# Designing a nanobody against a DUF1320 domain-containing protein

The target was a DUF1320 domain-containing protein, of which this sequence may represent a single domain: MTDRKYLPTLSELVDRLSIVQLKEVFISDHKEEYAQEISDIVHDIDAILSDENIILDGNTIRAIIVLSQMNLHIWHNESNYRKGIKDGNNLELTHGLNGIRNTAKNKIQETAGGRKDYKIDCLAAEFKDWDISWSA

Its binding site lay mostly on helices, with some loop residues, and mixed hydrophobic side chains with charged ones. The binder was a nanobody (VHH) that started as: QVQLVETGGGLVQPGGSLKLSCAASGSIRDIVEVGWYRQAPGKQRELVATMSSNGGTYSEDSVKGRFTISRDNAKNTVYLQMNSLKPEDTAVYYCNALVFLEEPVDYWGQGTQVTVSS

Modelled complex:
């Protein structure tokens, strides 16, 4: 087995999983490589859940859904951004989507027994009234 | 890293045709969209056409029906067939690749000049 000098956290693996899942669906080539990468990520997620006795509750599942939706929005917004270049670019949309994505990552890590990345707390909530009721 | 090399530009008369090529090399696995942009003197760079990794295409209205984007996956090359060229199509044409690793990243070619003049 290869020694790993840095191990991804649960939230980082879930984020990678959502992105590679988009690649497997939307990229016509390299399907076997994406399937293998997904299998490896799923294996490592299961290992973390087992080794740390993490129980995924409904709020964590909700955060995973939000994270996946933001990655899908980011995926498609980059194409739409290009199409809208002549109308003035919306960097605020990109920042807002990444802010919500990173807030969801923090919620996943926090609920899974975790630590917060405090630097994300204030930015995403203010974008275009896209408030998410994380405490509900 | 992704490297993009454009070829096929040149001088052509109004009504003529050109075919641009963009060869991609390097870490090309995660390219999610390719496209052609152009920049006329004194203008901002504008989108011309795109092709998603599953083959869907988009073209700007000003070139629709005249320009066609296509690809050859075996050669990792995307093409822009330009027909019925007008002086207004004069520009430097840039190839672009959108790659999604942990976040979206754009890669650009160096550009190829297209000049439509009598």
């Amino acid at each position: 087995m290869t020694d790993r000098k840095y191990l991804p956290t649960l939230s980082e693996l879930v984020d990678r999983l959502s992105i590679v899942q988009l690649k497997e669906v939307f990229i016509s080539d390299h399907k076997e490589e994406y399937a293998q990468e997904i299998s490896d990520i799923v294996h490592d997620i299961d290992a973390i859940l087992s080794d740390e006795n993490i129980i995924l509750d409904g709020n964590t599942i909700r955060a995973i859904i939000v994270l996946s939706q933001m990655n899908l929005h980011i995926w498609h917004n980059e194409s739409n951004y290009r199409k809208g270049i002549k109308d003035g670019n919306n960097l605020e949309l990109t920042h807002g989507l990444n802010g919500i994505r990173n807030t969801a990552k923090n919620k996943i890590q926090e609920t899974a027994g975790g630590r917060k990345d405090y630097k994300i707390d204030c930015l995403a909530a203010e974008f275009k009234d896209w408030d998410i009721s994380w405490s509900a | 890293q992704v490297q993009l090399v454009e070829t096929g530009g040149g001088l052509v008369q109004p009504g003529g045709s050109l075919k641009l090529s963009c060869a991609a090399s390097g870490s090309i696995r995660d390219i999610v969209e390719v496209g052609w942009y152009r920049q006329a003197p004194g203008k901002q760079r504008e989108l011309v056409a795109t092709m998603s990794s599953n083959g869907g295409t988009y073209s700007e209205d000003s070139v629709k029906g005249r320009f066609t984007i296509s690809r050859d996956n075996a050669k990792n090359t995307v093409y822009l067939q330009m027909n019925s060229l007008k002086p207004e199509d004069t520009a430097v044409y840039y190839c672009n690749a959108l790659v999604f690793l942990e976040e979206p990243v754009d890669y650009w070619g160096q550009g190829t000049q297209v000049t439509v003049s009598s």

Residues are numbered sequentially along each chain, without an antibody numbering scheme. All structures and binding outcomes here were predicted by computation, and none has experimental support. Each candidate was made from the best design so far, the incumbent, and compared with it.

## Candidate 1: V32W

For V32W, predicted binding to the target was steady. In CDR1, the binder's valine had rested against target I27 and W75, whereas tryptophan kept only I27. Binder F100 also shifted, gaining target L22 and K23 and losing I74. The extra bulk seemed to trade contacts without net benefit, and the starting design remained the incumbent.

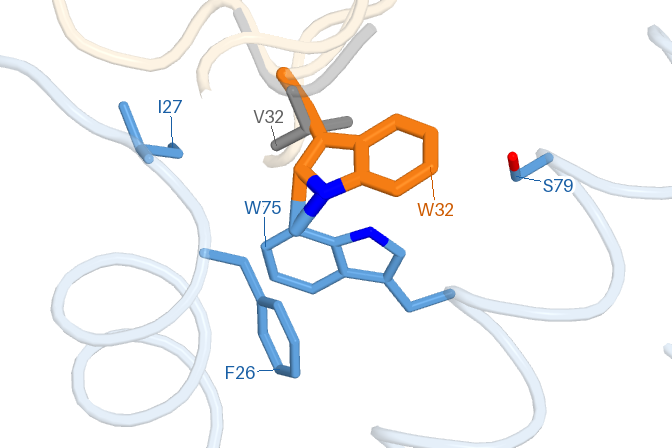
V32W is shown with the old side chain in gray, the new one in orange, and target F26, I27, W75 and S79 in blue. In every panel, a dashed line is a polar contact in that particular model; the text follows the consensus of the predictions, so the two can differ.

## Candidate 2: E33W

The E33W variant far outperformed the incumbent in predicted binding. The binder's CDR1 glutamate had made a hydrogen bond to target S79 and a salt bridge with R82. Tryptophan still bonded to S79 and also lay against S79, R82 and K83, while hydrogen bonds from CDR2 rearranged.

Arginine and lysine carry their charges on long hydrocarbon stems, and covering these with a broad ring was probably worth more than the salt bridge. E33W was carried forward.

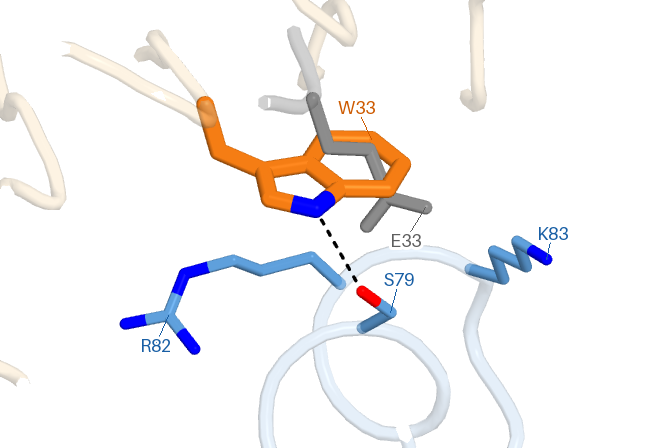
E33W is shown beside target S79, R82 and K83.

## Candidate 3: R29K

For the R29K variant, the modelled strength of binding grew. Like arginine, the CDR1 lysine touched target H30 and E33, formed a salt bridge with E37 and bonded to Y34 through its backbone. It gave up packing with Y34, but no longer placed a positive charge near target K23. Relief of that repulsion may explain the gain, and R29K was kept.

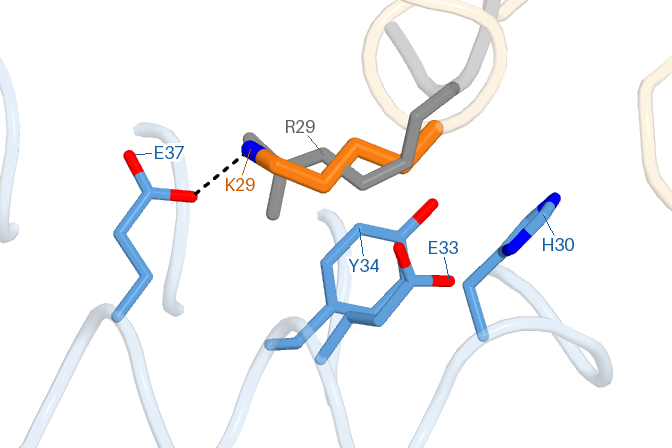
R29K is shown with target H30, E33, Y34 and E37.

## Candidate 4: W33E and F100M

Together, W33E and F100M strongly disfavored predicted binding. Glutamate kept the hydrogen bond to target S79 but replaced the ring's packing with a salt bridge to K83. In CDR3, methionine retained phenylalanine's contacts with target I19 and W75, lost I74 and leaned against L22 and K23.

The pose shifted, and binder K29 lost its salt bridge to target E37. This candidate could not separate the effects of its substitutions, and neither was adopted.

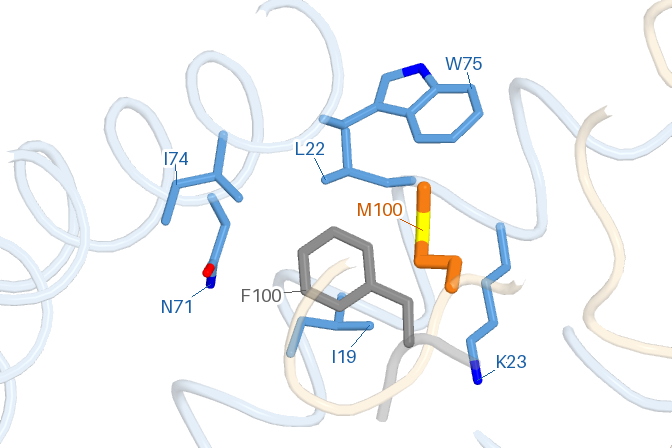
F100M is shown among target I19, L22, K23, N71, I74 and W75.

## Candidate 5: F100Q

The verdict on F100Q was sharply reduced predicted binding. Phenylalanine had occupied a hydrophobic patch formed by target I19, I74 and W75, with its backbone bonded to K23. With glutamine, the binder could not be placed reliably. A polar amide was presumably a poor match for this patch, and F100 stayed.

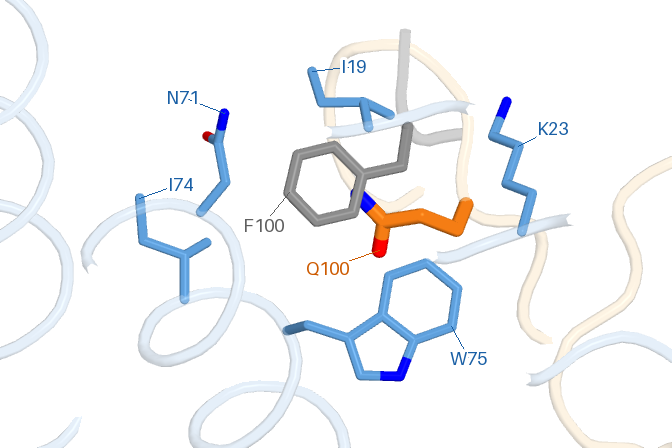
F100Q is shown with target I19, K23, N71, I74 and W75.

## Candidate 6: Y58Q

For Y58Q, computed binding to the target was lower. The CDR2 tyrosine had lain across target K83 and G84, while glutamine reached only K83. The flat ring probably covered this edge of the site better than a slim, flexible side chain could. Tyrosine was retained.

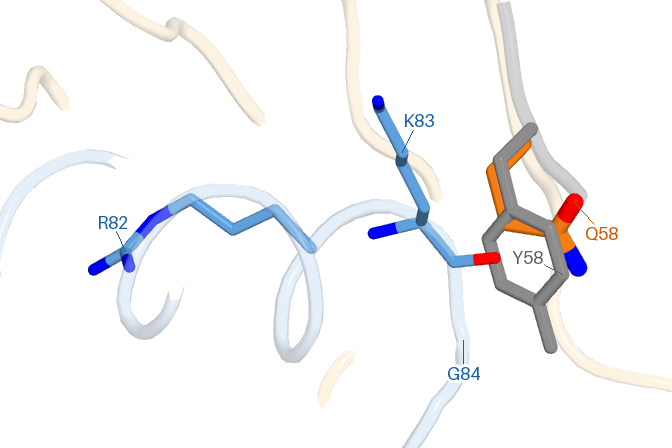
Y58Q is shown near target R82, K83 and G84.

## Candidate 7: K29S

The K29S variant fell far short of the incumbent in predicted binding. Lysine had engaged target H30, E33, Y34 and E37, but serine held no lasting contact. The pose moved, and binder E102 and E103 lost their links to target R101 and K119, respectively. A long, positive side chain able to reach E37 apparently helped position the whole binder, and K29 stayed.

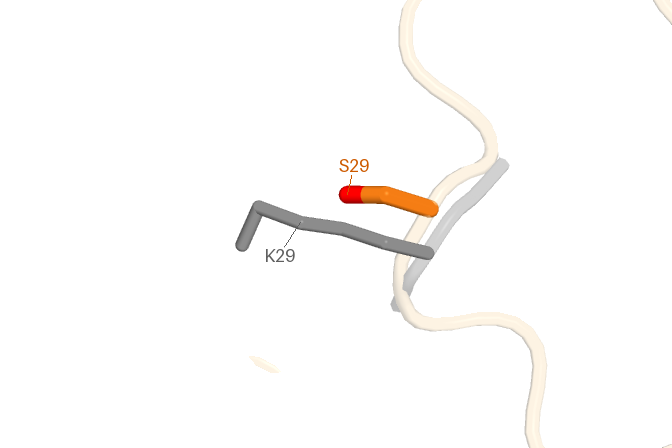
K29S is shown with the old binder laid onto the new pose and no target residue close enough to draw.

## Candidate 8: W33D

For the W33D variant, the expected strength of binding shrank. Aspartate preserved the hydrogen bond to target S79 but lost the packing along S79, R82 and K83. Since glutamate, aspartate and tryptophan all made that bond, tryptophan's advantage probably came from the surface it covered. The incumbent was unchanged.

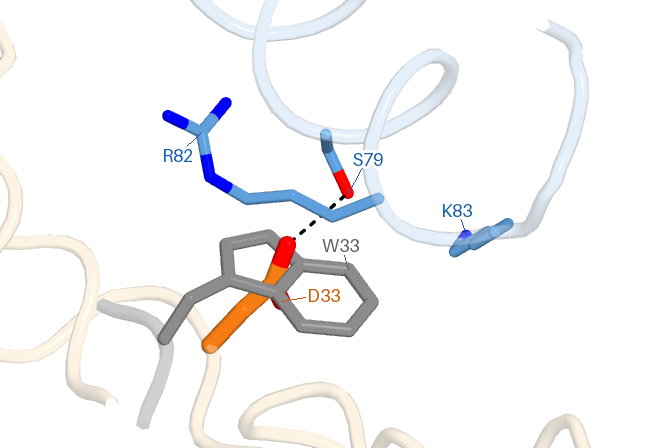
W33D is shown beside target S79, R82 and K83.

## Candidate 9: N54I

N54I, within the binder's CDR2, disfavored modelled binding. Asparagine had made hydrogen bonds to the target loop at F26 and S28. Isoleucine, whose side chain cannot form such bonds, rested against I27 instead. Neither this contact nor a new bond from binder N73 to target D29 appeared to compensate, so N54 was kept.

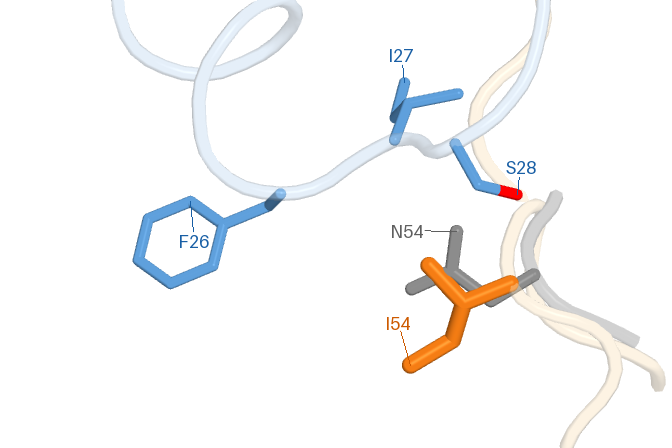
N54I is shown against target F26, I27 and S28.

## Candidate 10: N96D

The verdict on N96D was essentially unchanged predicted binding. Both residues at this CDR3 position only grazed target R82. An acid near an arginine can be attractive, but no salt bridge formed here, and the substitution was not adopted.

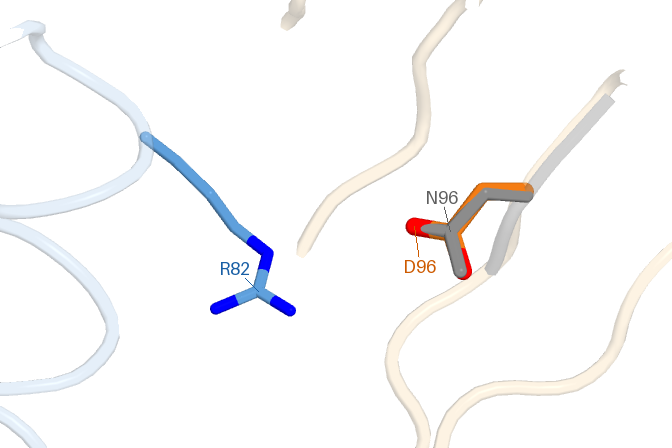
N96D is shown with target R82.

## Candidate 11: F100G and D106T

For F100G with D106T, predicted binding was far lower. In the incumbent's CDR3, F100 had covered target I19, I74 and W75, and D106 had formed a salt bridge with R82. The variant lacked both the ring and the charge, and it yielded no dependable binding geometry. Either loss could have contributed, and the incumbent stood.

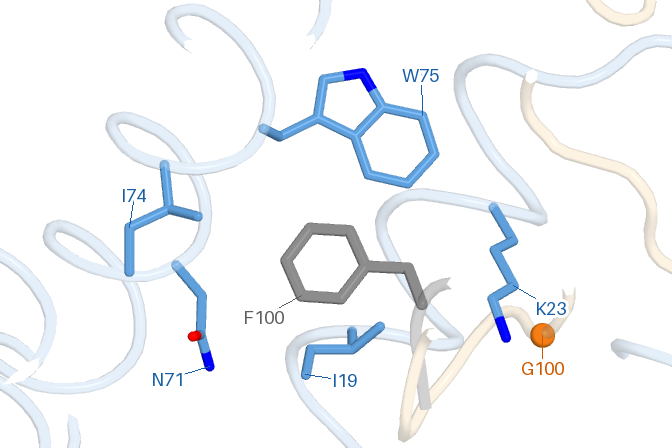
F100G is shown with the variant laid onto the earlier design's pose, near target I19, K23, N71, I74 and W75.

## Candidate 12: L98Y

The L98Y variant's computed binding paralleled the incumbent's. Tyrosine at this CDR3 position sat against target E78 and R82, as leucine had. Elsewhere, binder E102 moved away from the like-charged target D15, and binder P104 lost contact with E78. These changes may have offset each other, and leucine stayed.

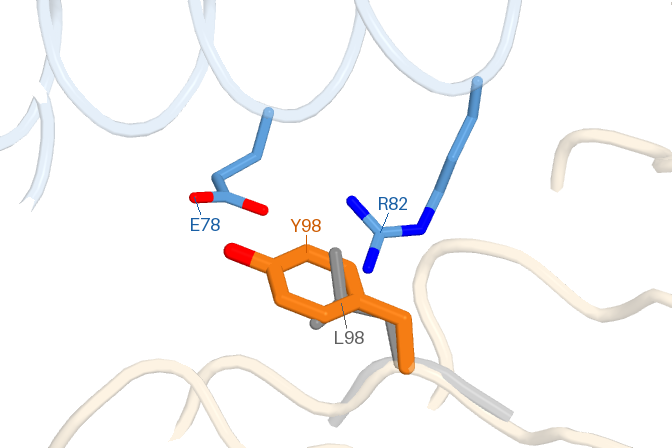
L98Y is shown beside target E78 and R82.

## Candidate 13: L98W

For the L98W variant, the predicted strength of binding grew. Tryptophan also lay against target E78 and R82, with the same losses elsewhere as tyrosine. In addition, binder F100 reached target N71, and binder E103 formed a salt bridge with target R101.

An aromatic ring alone had not been enough, so the larger indole may have covered more surface or seated CDR3 better. L98W joined E33W and R29K in the incumbent.

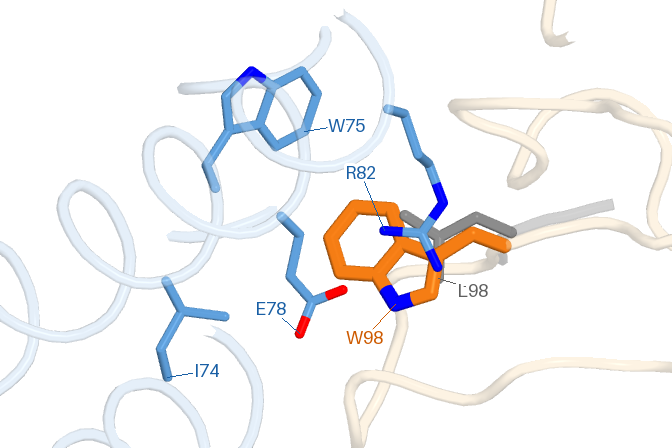
L98W is shown with target I74, W75, E78 and R82.

## Candidate 14: F100M

On its own, F100M had a neutral influence on predicted binding. Methionine reproduced phenylalanine's contacts with target I19, N71, I74 and W75 and its backbone bond to K23, although binder E103 lost its salt bridge to target R101. The patch seemed to accept a sizeable hydrophobic side chain even without a ring. With no gain, F100 was retained.

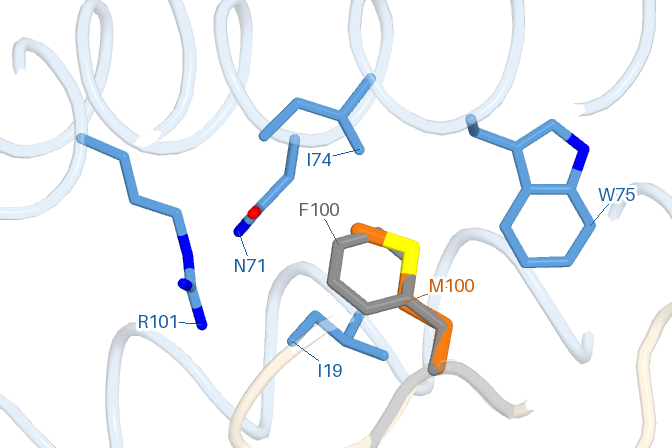
F100M is shown among target I19, N71, I74, W75 and R101.

## Candidate 15: K29W and F100Y

The verdict on K29W with F100Y was reduced modelled binding. Tryptophan still touched target H30 and E33 but lost lysine's salt bridge to E37 and the backbone bond to Y34. Tyrosine kept phenylalanine's contacts with target I19, I74 and W75, and exchanged packing against N71 for a hydrogen bond.

The losses at binder position 29 were a plausible cause, though a cost from the added hydroxyl could not be excluded. Neither substitution was kept.

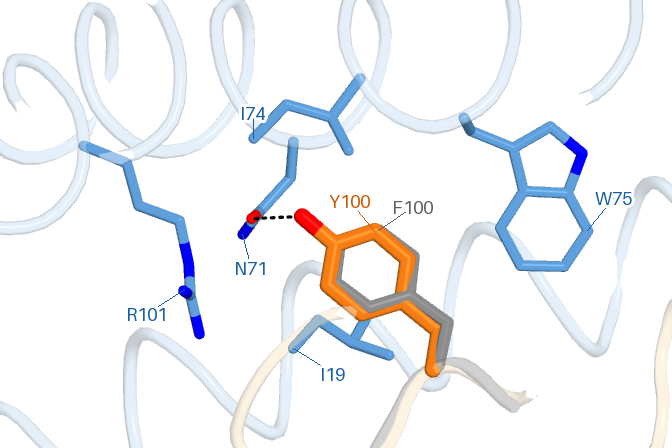
F100Y is shown with target I19, N71, I74, W75 and R101.

## Candidate 16: W33E and F100M

For W33E and F100M, now alongside W98, predicted binding was much lower. Glutamate touched target S79 and K83, with a hydrogen bond to the former and a salt bridge to the latter. However, it lost tryptophan's contact with target R82, as did binder T50. Methionine kept the backbone bond to target K23, but its packing dwindled to W75.

Because F100M alone had been neutral in this incumbent, the loss pointed to W33E, by itself or in combination with methionine. The incumbent stood.

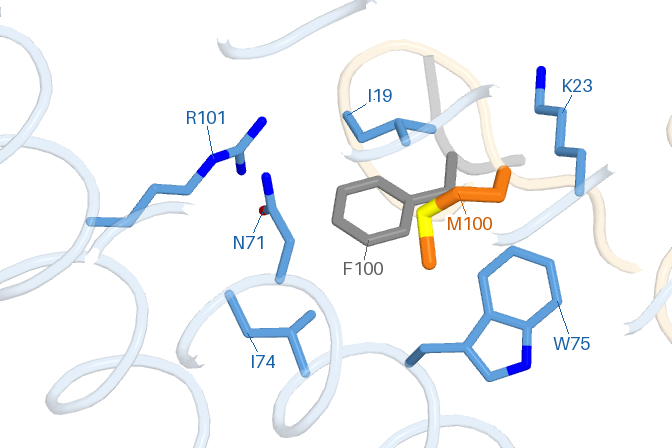
F100M is shown near target I19, K23, N71, I74, W75 and R101.

## Candidate 17: F100R

The F100R variant greatly underperformed the incumbent in computed binding. No trustworthy pose emerged, so arginine's contacts could not be assigned. Taking phenylalanine's place would have put a positive charge against target I19, I74 and W75 and near K23, which was probably unfavorable on both grounds. F100 stayed.

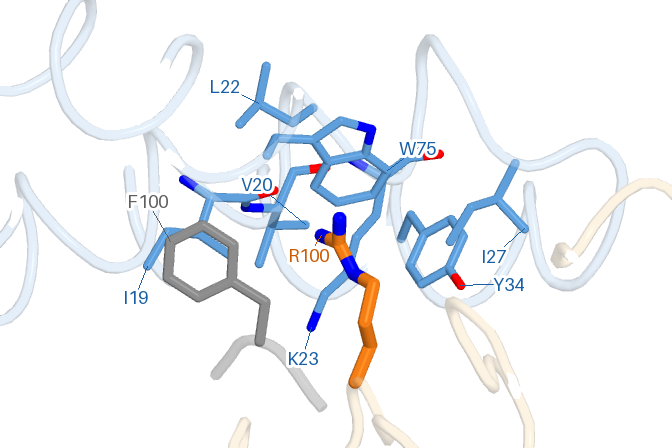
F100R is shown with the variant laid onto the earlier design's pose, among target I19, V20, L22, K23, I27, Y34 and W75.

## Candidate 18: S53G and L101A

Together, S53G in CDR2 and L101A in CDR3 favored predicted binding. Serine had rested against target I27, whereas glycine used its backbone to hydrogen-bond with S28. Binder N73 gained a bond to target D29, while binder N54 lost its bonds to the backbone of target F26 and S28. Leucine had only brushed target I19 and K23, and alanine made similarly faint contact with these and R16.

Glycine's small size and flexibility may have let CDR2 settle against the target loop, but neither substitution was tested alone. Both were carried forward.

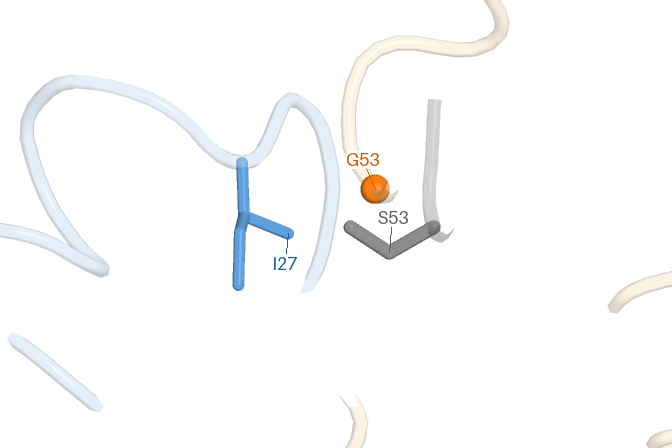
S53G is shown beside target I27.

## The final design

The best design combined R29K, E33W, S53G, L98W and L101A. Its predicted binding was far better than that of the starting design, and its interface was modelled with confidence.

Final sequence: QVQLVETGGGLVQPGGSLKLSCAASGSIKDIVWVGWYRQAPGKQRELVATMSGNGGTYSEDSVKGRFTISRDNAKNTVYLQMNSLKPEDTAVYYCNAWVFAEEPVDYWGQGTQVTVSS

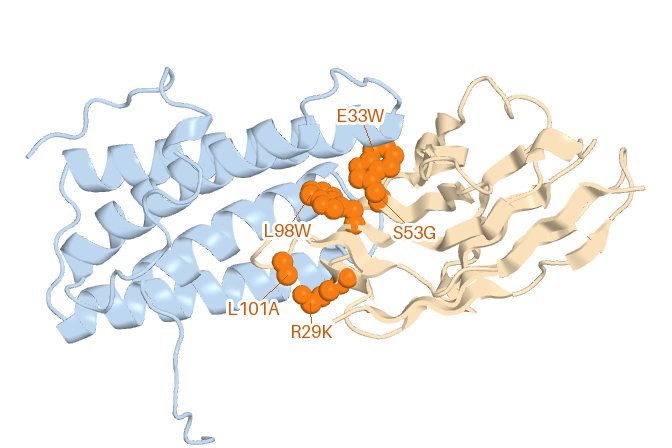
The whole final complex is shown with the target in pale blue, the binder in pale orange and the side chains that differ from the start as orange spheres.

## What this target wants from a binder

The predictions favored a sizeable hydrophobic side chain at binder position 100, facing target I19, I74 and W75. Phenylalanine served, as did methionine when introduced alone. They also favored tryptophans at binder positions 33 and 98, covering target E78, S79, R82 and K83, with tyrosine at 58 beside K83. Despite its charges, this stretch of the target appeared to reward broad packing surfaces.

Polar contacts complemented that packing. Lysine was the best residue tried at binder position 29, where it paired with target E37. Near the target's F26 to D29 loop, the predictions favored asparagine at binder position 54 and glycine at 53, the latter tested only with alanine at 101. Binder D30, E60, E102, E103 and D106 formed salt bridges with basic target residues, though their separate contributions were unknown.

Extra bulk at binder position 32 and an acid at 96 brought no predicted benefit. The choices to avoid, according to the predictions, were glutamine or arginine at 100, an acid at 33, serine at 29, isoleucine at 54 and glutamine at 58.